# A nanobody against the sulfurtransferase subunit TusB

The starting design is a 124-residue nanobody facing TusB from *Hahella*. Its CDR3 pairs backbone to backbone with the target strand at Ile78, while Lys100 reaches the target's Ala72–Asp74 loop. CDR1 lies over target Lys57 and Ala75, and CDR2 extends to the helix bearing target Gln83, Glu86 and Arg90.

Target: MVLHIFNKGIRHRELLKTCAELIGPDDSLLLIEDGVIWAKEHRENALIQGLLDAGVKVYALKEDLMARGIAAADAIAIADYAQFVELTERHPRSVSWF

Starting design: QVQLQESGGGLVQAGGSLRLSCAASGRTISNFSMGWFRQAPGKEREFVAAISGIDDKTYDADSVKGRFAISRDNAKNTVYLQMNSLKPEDTAVYYCAAKKSVNRDFSVEEFDYWGQGTQVTVSS

Structure prediction before any mutation:
């Protein structure tokens, strides 16, 4: 169980692609900072949709969504800072994709 | 869009049991927090039970503690409410609800998606 933390926006699709290729079915993806752009409902979001279809839990940080005026798609769970801490405590390992 | 459909309600005698089901469609709900609420005539909708999307920890209202149990089956995209030792005061419309936020605030205002409700009537 790995928590993947991703903070890069739309210009870093190749980094997200690499992240998606390495995510296992028991892993989680947490989108933070500019990475929350990937939480939007958008047809170019095939990478995120592929993870959701595979049963990967995908979260976006509430504070970063609010700061950017972004509404997360229905399937994306919303975690605040307290829940970010809970996620890091529940996953034995974390990987940052910065 | 998440759609929630309750089933399993009906008429039961006091002391009896029912199991409610809430089938979700449109999206998987495995990482959402889920809740059950109820509303009796002339009263506000009240919290009954919840299950956390992060760790599956369960929470029960004091009025149902020890009698009701929420659970989920992620393979079936379904949430359950097992209701035992039913009392006439449990008579209400029961609503399944889901929230995208995984915080542990289970007030009514925190829930984003609601089912249409199922009637439970407990006769004395």
């Amino acid at each position: 169980m790995v928590l993947h933390i991703f903070n890069k926006g739309i210009r870093h699709r190749e980094l997200l692609k690499t992240c998606a290729e390495l995510i296992g079915p028991d892993d989680s993806l947490l989108l933070i900072e500019d990475g929350v752009i990937w939480a939007k409902e958008h047809r170019e979001n095939a990478l995120i949709q592929g993870l959701l279809d595979a049963g990967v839990k995908v979260y976006a940080l509430k504070e970063d969504l609010m700061a950017r005026g972004i509404a997360a798609a229905d399937a994306i769970a919303i975690a605040d800072y307290a829940q970010f801490v809970e996620l890091t405590e529940r996953h034995p390992r974390s990987v940052s994709w910065f | 869009q998440v759609q929630l459909q309750e089933s399993g309600g009906g008429l039961v005698q006091a002391g009896g049991s029912l199991r409610l089901s809430c089938a979700a469609s449109g999206r998987t709900i495995s990482n959402f927090s889920m809740g059950w609420f109820r509303q009796a005539p002339g009263k506000e909708r009240e919290f009954v039970a919840a299950i956390s999307g992060i760790d599956d920890k369960t929470y029960d209202a004091d009025s149902v503690k020890g009698r009701f149990a929420i659970s989920r089956d992620n393979a079936k995209n379904t949430v359950y409410l097992q209701m035992n030792s039913l009392k006439p005061e449990d008579t209400a419309v029961y609503y399944c609800a889901a929230k995208k936020s995984v915080n542990r605030d289970f007030s009514v205002e925190e829930f984003d998606y609601w089912g249409q409700g199922t009637q439970v009537t407990v006769s004395s």

Structures and outcomes alike come from computation, not from an assay. Numbering is sequential along each chain. Each trial mutates the parent sequence, the best nanobody so far, and is compared with it.

## Trial 1: S30K + N31F + K100R

Predicted affinity falls with S30K + N31F + K100R. In CDR1, Lys30 gains a hydrogen bond to the target's Gly55 backbone, and Phe31 spreads from target Lys57 onto Leu52 and Val56. In CDR3, Arg100 keeps lysine's backbone bonds and forms a salt bridge with target Asp74. These added contacts do not explain the loss.

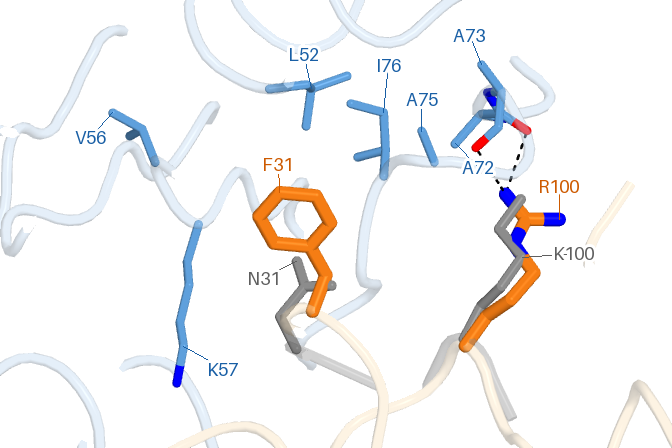
K100R and N31F near target Lys57, Ala72 and Ala73, with old side chains gray, new ones orange and target residues blue. Throughout, dashed lines are the polar contacts of just the one model drawn; a bond that most other predictions lack is treated as absent in the text.

## Trial 2: T28I

T28I outperforms the parent in silico and is carried forward. In CDR1, threonine has no steady contact, whereas isoleucine grazes target Ala75. Binder Phe32 gains target Ala77, though Arg27 loses its salt bridge to target Glu41. A more hydrophobic side chain may help seat the loop.

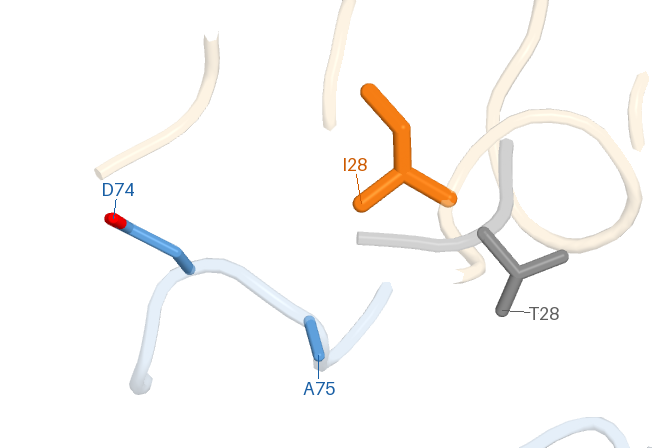
T28I beside target Asp74 and Ala75.

## Trial 3: S101L + F106Y

The CDR3 pair S101L + F106Y brings a predicted gain and is kept. Serine only brushes target Ile78, while leucine rests against Lys62, Ile78 and Ala79. Position 106 makes no steady contact either way, so nonpolar packing at 101 is the likelier cause, although it is not isolated.

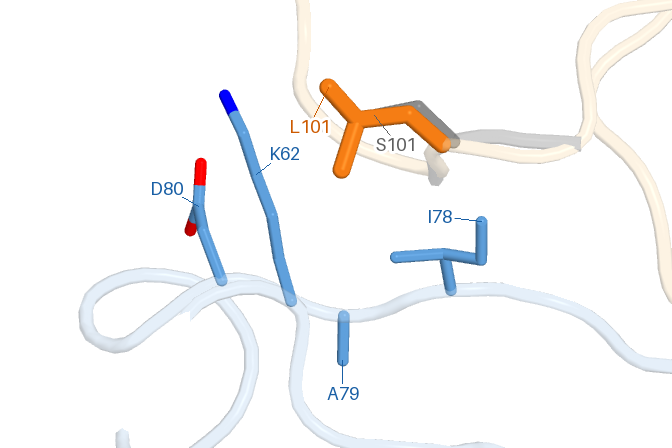
S101L among target Lys62, Ile78 and Ala79.

## Trial 4: N31D

Computed binding goes down with N31D. The CDR1 residue still touches target Lys57 but loses its hydrogen bond to the Val58 backbone. Asparagine's amide can donate such a bond and a carboxylate cannot, which probably outweighs any attraction to the lysine.

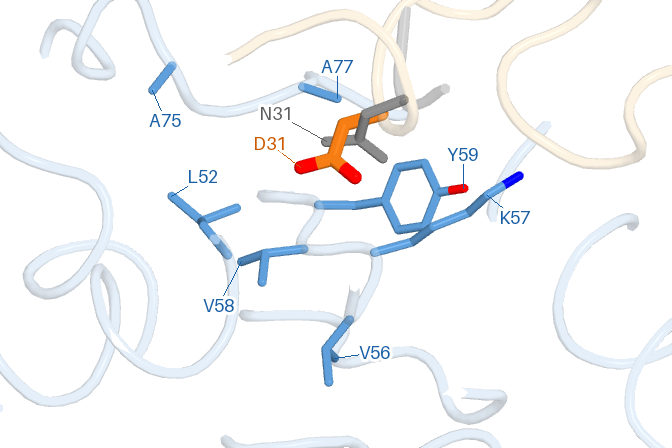
N31D near target Lys57 and Val58.

## Trial 5: G53L + L101S + V102I

G53L + L101S + V102I is expected to reduce affinity. In CDR2, Leu53 leans on target Lys57 and Tyr59 but forfeits glycine's backbone bond to Lys57. Ser101 surrenders leucine's packing, while Ile102 adds target Ala79. Either lost interaction could be responsible.

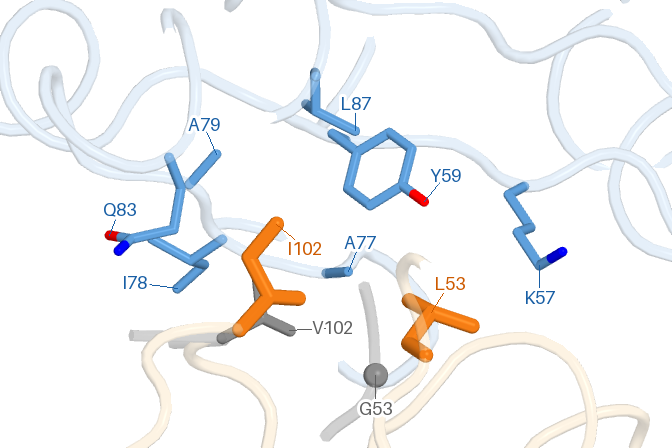
V102I and G53L near target Lys57, Tyr59 and Ala79.

## Trial 6: R104H + Y113W

R104H + Y113W leaves predicted affinity about level, and the parent stays. In CDR3, His104 replaces a salt bridge to target Glu86 with a hydrogen bond and packing. Trp113 contacts target Asp74 without tyrosine's hydrogen bond. Both original interactions look replaceable, unless opposing effects cancel.

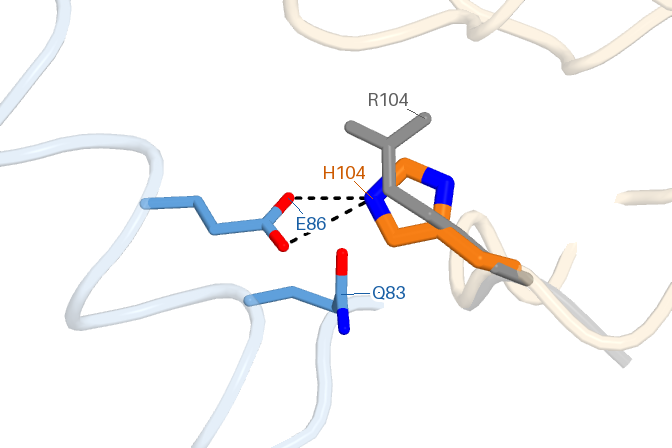
R104H beside target Gln83 and Glu86.

## Trial 7: N31Y + K100L

A large predicted loss follows N31Y + K100L. Tyr31 covers more surface and bonds to the target's Ala75 backbone in place of Val58. Leu100 keeps the pairing with target Ile78 but, lacking an amino group, cannot bond to the Ala72 and Ala73 backbone. Binder Ser30 and Gly53 also release target Lys57. Extra packing seems a poor substitute for these polar anchors.

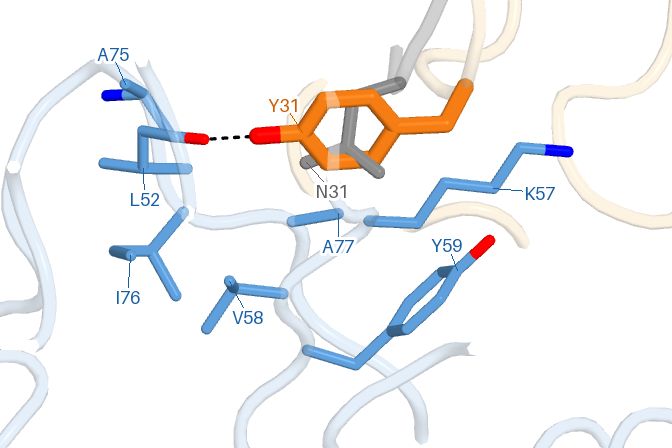
N31Y near target Lys57, Tyr59 and Ala77.

## Trial 8: N31Y + K100F + Y113Q

N31Y + K100F + Y113Q underperforms by a wide margin in silico. Tyr31 sits as before, Phe100 retains only the backbone pairing, and Gln113 loses target Asp74. CDR3 thus lets go of the target's Ala72–Asp74 loop, a plausible cause, though Tyr31 may share the blame.

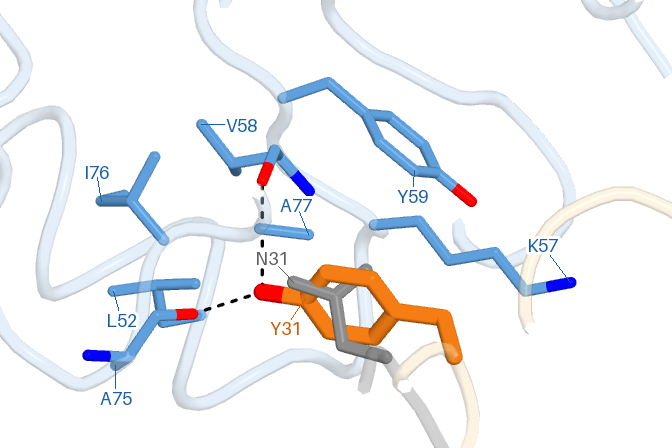
N31Y beside target Val58, Ala75 and Ala77.

## Trial 9: I28L + I54P + L101E

With I28L + I54P + L101E, predicted affinity falls. Leu28 leaves target Ala75 and merely skims Leu52. In CDR2, Pro54 keeps target Tyr59 but loses Gln83 and Leu87. Glu101 forms a salt bridge with target Lys62, which apparently cannot repay the lost nonpolar contact.

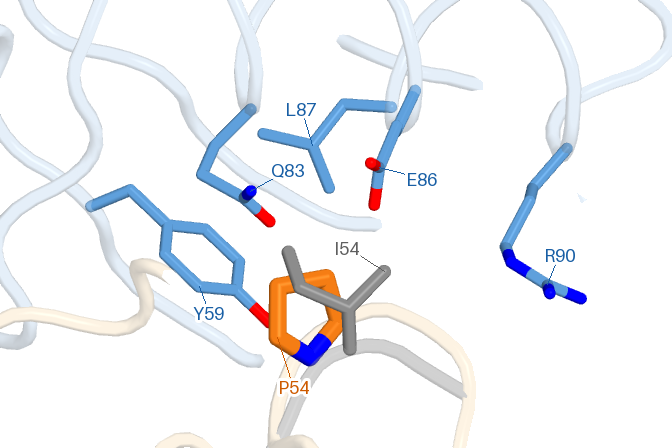
I54P near target Tyr59, Gln83 and Leu87.

## Trial 10: F32W + R104N

F32W + R104N yields a predicted loss. In CDR1, Trp32 shifts from target Ala75 and Ile76 toward Asp74, bonding to its backbone. Asn104 no longer engages target Glu86, probably because it is too short. New salt bridges elsewhere do not rescue the design.

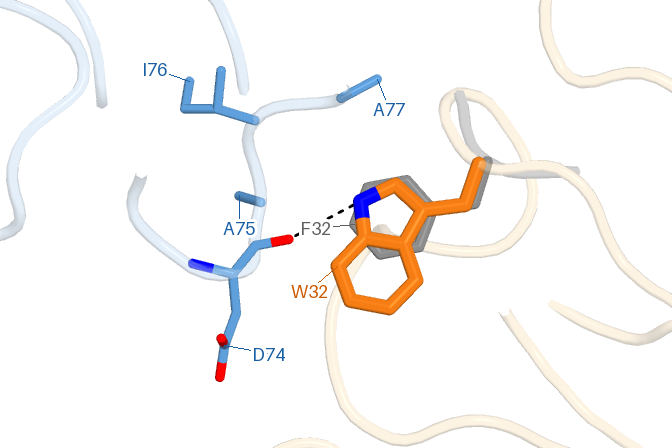
F32W along target Asp74 to Ala77.

## Trial 11: I29T + F32I + R104Y

Predicted affinity rises with I29T + F32I + R104Y, which becomes the parent sequence. CDR1 position 29 has no steady contact before or after, and the smaller Ile32 retains only target Ala77. Tyr104 trades the salt bridge with target Glu86 for a hydrogen bond and packing. Binder Val2 and Asp55 gain backbone bonds with target Asp74 and Arg90, respectively. The loops may settle better, but no single mutation can be credited.

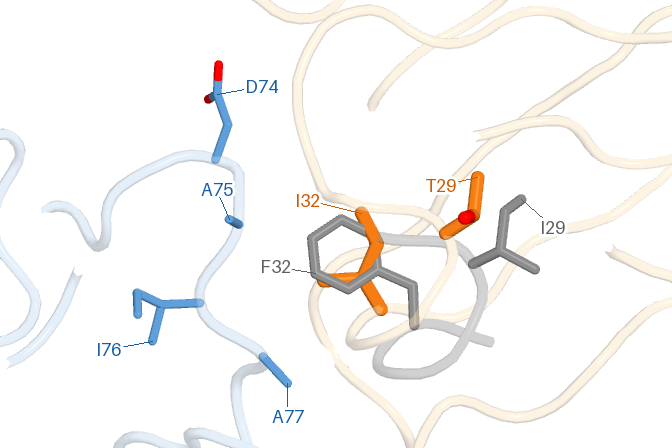
F32I and I29T near target Ala75 and Ala77.

## Trial 12: S30N + G53D + D56Y

Computed binding drops sharply with S30N + G53D + D56Y. Asn30 preserves serine's backbone bond to target Lys57. In CDR2, the salt bridge to that lysine passes from position 56 to the new Asp53, which loses glycine's backbone bond to it. Binder Asp55 also releases target Arg90. A side chain at 53 may disturb the loop's fit.

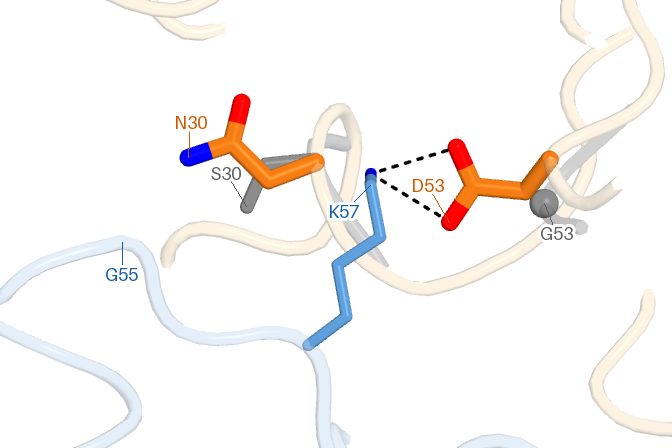
G53D and S30N near target Gly55 and Lys57.

## Trial 13: I54Y

I54Y alone is expected to reduce affinity greatly. Isoleucine lies against target Gln83, Glu86 and Leu87, while tyrosine leaves Gln83 and adds hydrogen bonds to Glu86, Leu87 and Arg90. However, binder Gly53 and Asp55 lose their backbone bonds with target Tyr59 and Arg90. The bulky ring probably displaces its neighbours.

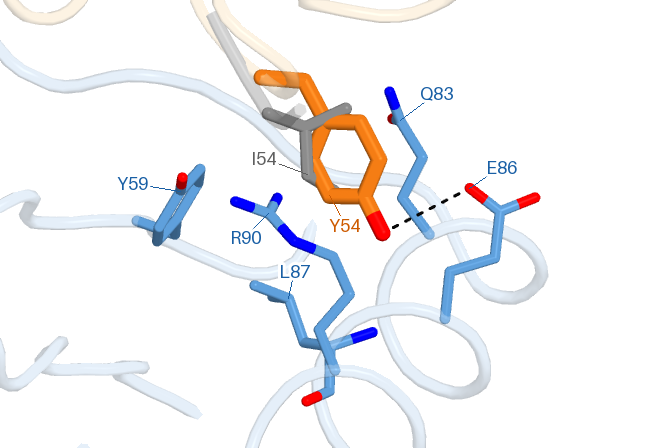
I54Y among target Tyr59, Glu86, Leu87 and Arg90.

## Trial 14: G53P + L101M

G53P + L101M underperforms in silico. Met101 reaches beyond target Ile78 to Lys62 and Asp80. Pro53, which has no backbone NH, loses the bond to target Tyr59, and binder Ser30 and Asp55 lose backbone bonds too. The weakened network plausibly outweighs methionine's reach.

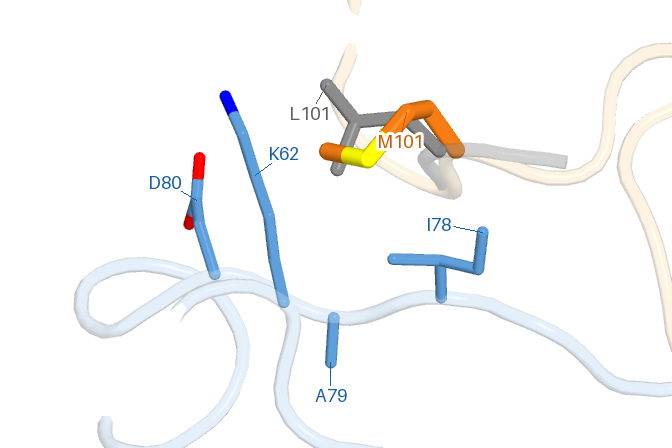
L101M near target Lys62, Ile78 and Asp80.

## Trial 15: N31T + V102I

Computed binding goes down for N31T + V102I. Ile102 keeps valine's contacts and adds target Ala79 and Gln83. The shorter Thr31 still bonds to the target's Ala75 backbone but loses Lys57 and Val58. Together with N31D, this suggests that the Val58 bond matters.

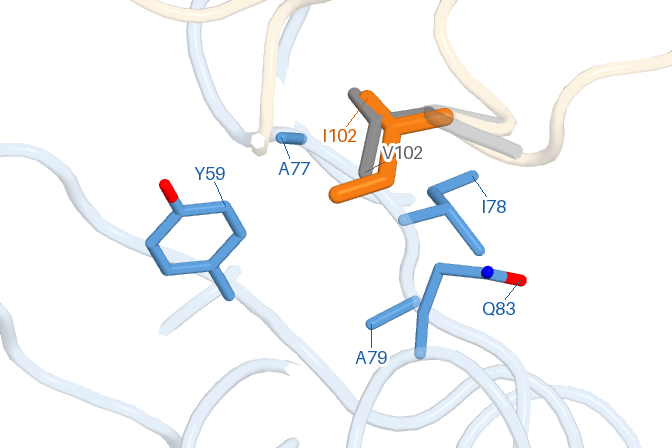
V102I near target Tyr59, Ala79 and Gln83.

## Trial 16: R27I + N31W + G53Y

The outcome of R27I + N31W + G53Y is a predicted loss. In CDR1, Ile27 gives up a salt bridge with target Asp53, and Trp31 swaps asparagine's hydrogen bonds for packing against target Gln49, Leu52 and Ala75. Tyr53 bonds to the target's Val58 backbone but loses the bond to Tyr59. Again, bulk appears not to replace well-placed polar groups.

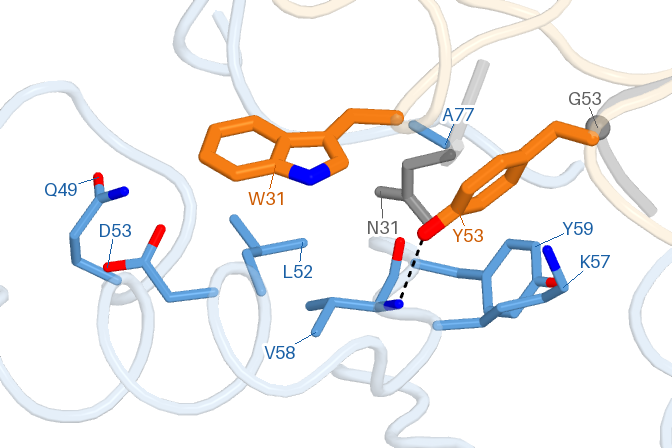
N31W and G53Y near target Leu52, Lys57 and Tyr59.

## Trial 17: S30A + D56E + L101P

Predicted affinity falls steeply with S30A + D56E + L101P. The variant cannot be placed reliably on the target, so its contacts are unknown. In the parent, Ser30 and Asp56 hold target Lys57, and Leu101 touches Ile78. Proline might distort the CDR3 stretch that pairs with the target strand.

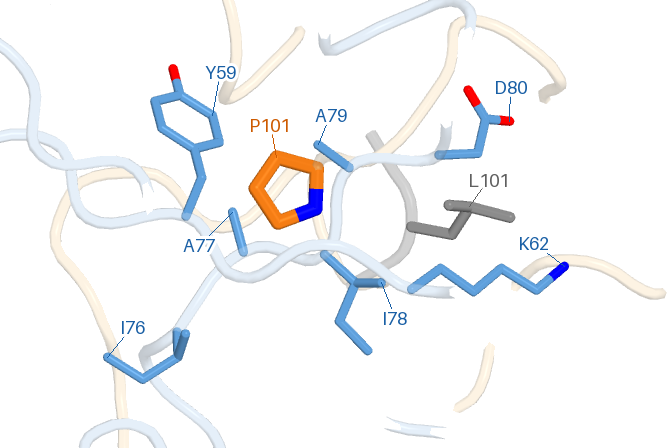
L101P near target Ile78, with the variant laid onto the parent's pose.

## Trial 18: K100N + V102T + Y113F

K100N + V102T + Y113F produces a large predicted loss. None of these CDR3 positions keeps a steady contact, so the pairing with target Ile78 and the hold on the Ala72–Asp74 loop vanish. Shortening the lysine, making the valine polar and removing the tyrosine hydroxyl together seem to unseat CDR3.

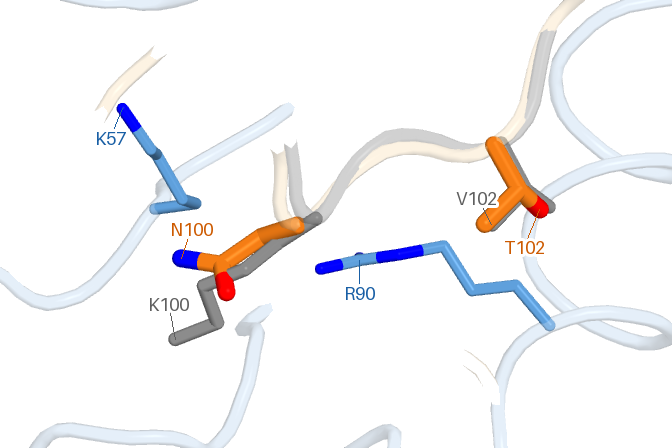
K100N and V102T with target Lys57 and Arg90, the parent laid onto the new pose.

## The resulting design

The best design comes from trial 11 and carries T28I + I29T + F32I + S101L + R104Y + F106Y. It far outperforms the start in silico, and its interface is predicted with confidence.

Final design: QVQLQESGGGLVQAGGSLRLSCAASGRITSNISMGWFRQAPGKEREFVAAISGIDDKTYDADSVKGRFAISRDNAKNTVYLQMNSLKPEDTAVYYCAAKKLVNYDYSVEEFDYWGQGTQVTVSS

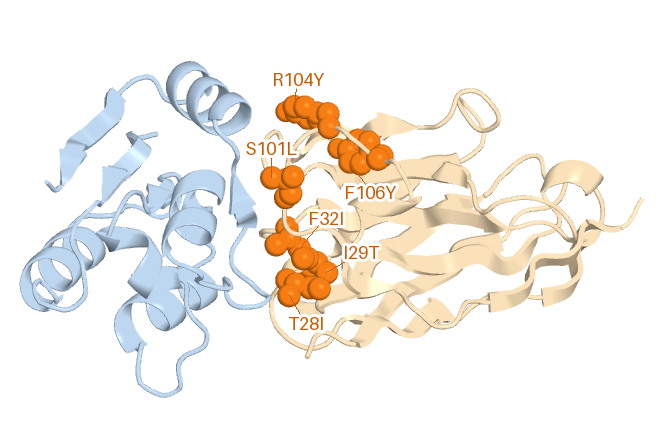
The whole final complex, target pale blue and binder pale orange, with side chains that differ from the start as orange spheres.

## What TusB wants from a binder

The predictions favor a CDR3 whose Lys100 and Val102 pair with the backbone of target Ile78. Lysine's amino group also bonds to the target's Ala72 and Ala73 backbone, with Tyr113 holding the adjacent Asp74. Leucine suits position 101, and position 104 appears to want a hydrogen-bond donor able to reach target Glu86, with no need for charge.

In CDR1 and CDR2, they favor Asn31 donating to the target backbone, Gly53 lying close to target Lys57 and Tyr59, and Asp56 pairing with that lysine. Isoleucine fits at 28 and 32, on the target's alanines, and at 54, against its helix.

The changes to avoid are a carboxylate at 31, tyrosine at 54 and, on the evidence of combined mutations, bulk at 31, any side chain at 53, replacement of Lys100, and proline at 54 or 101. On this surface, added contacts that cost backbone hydrogen bonds tend to lower predicted affinity.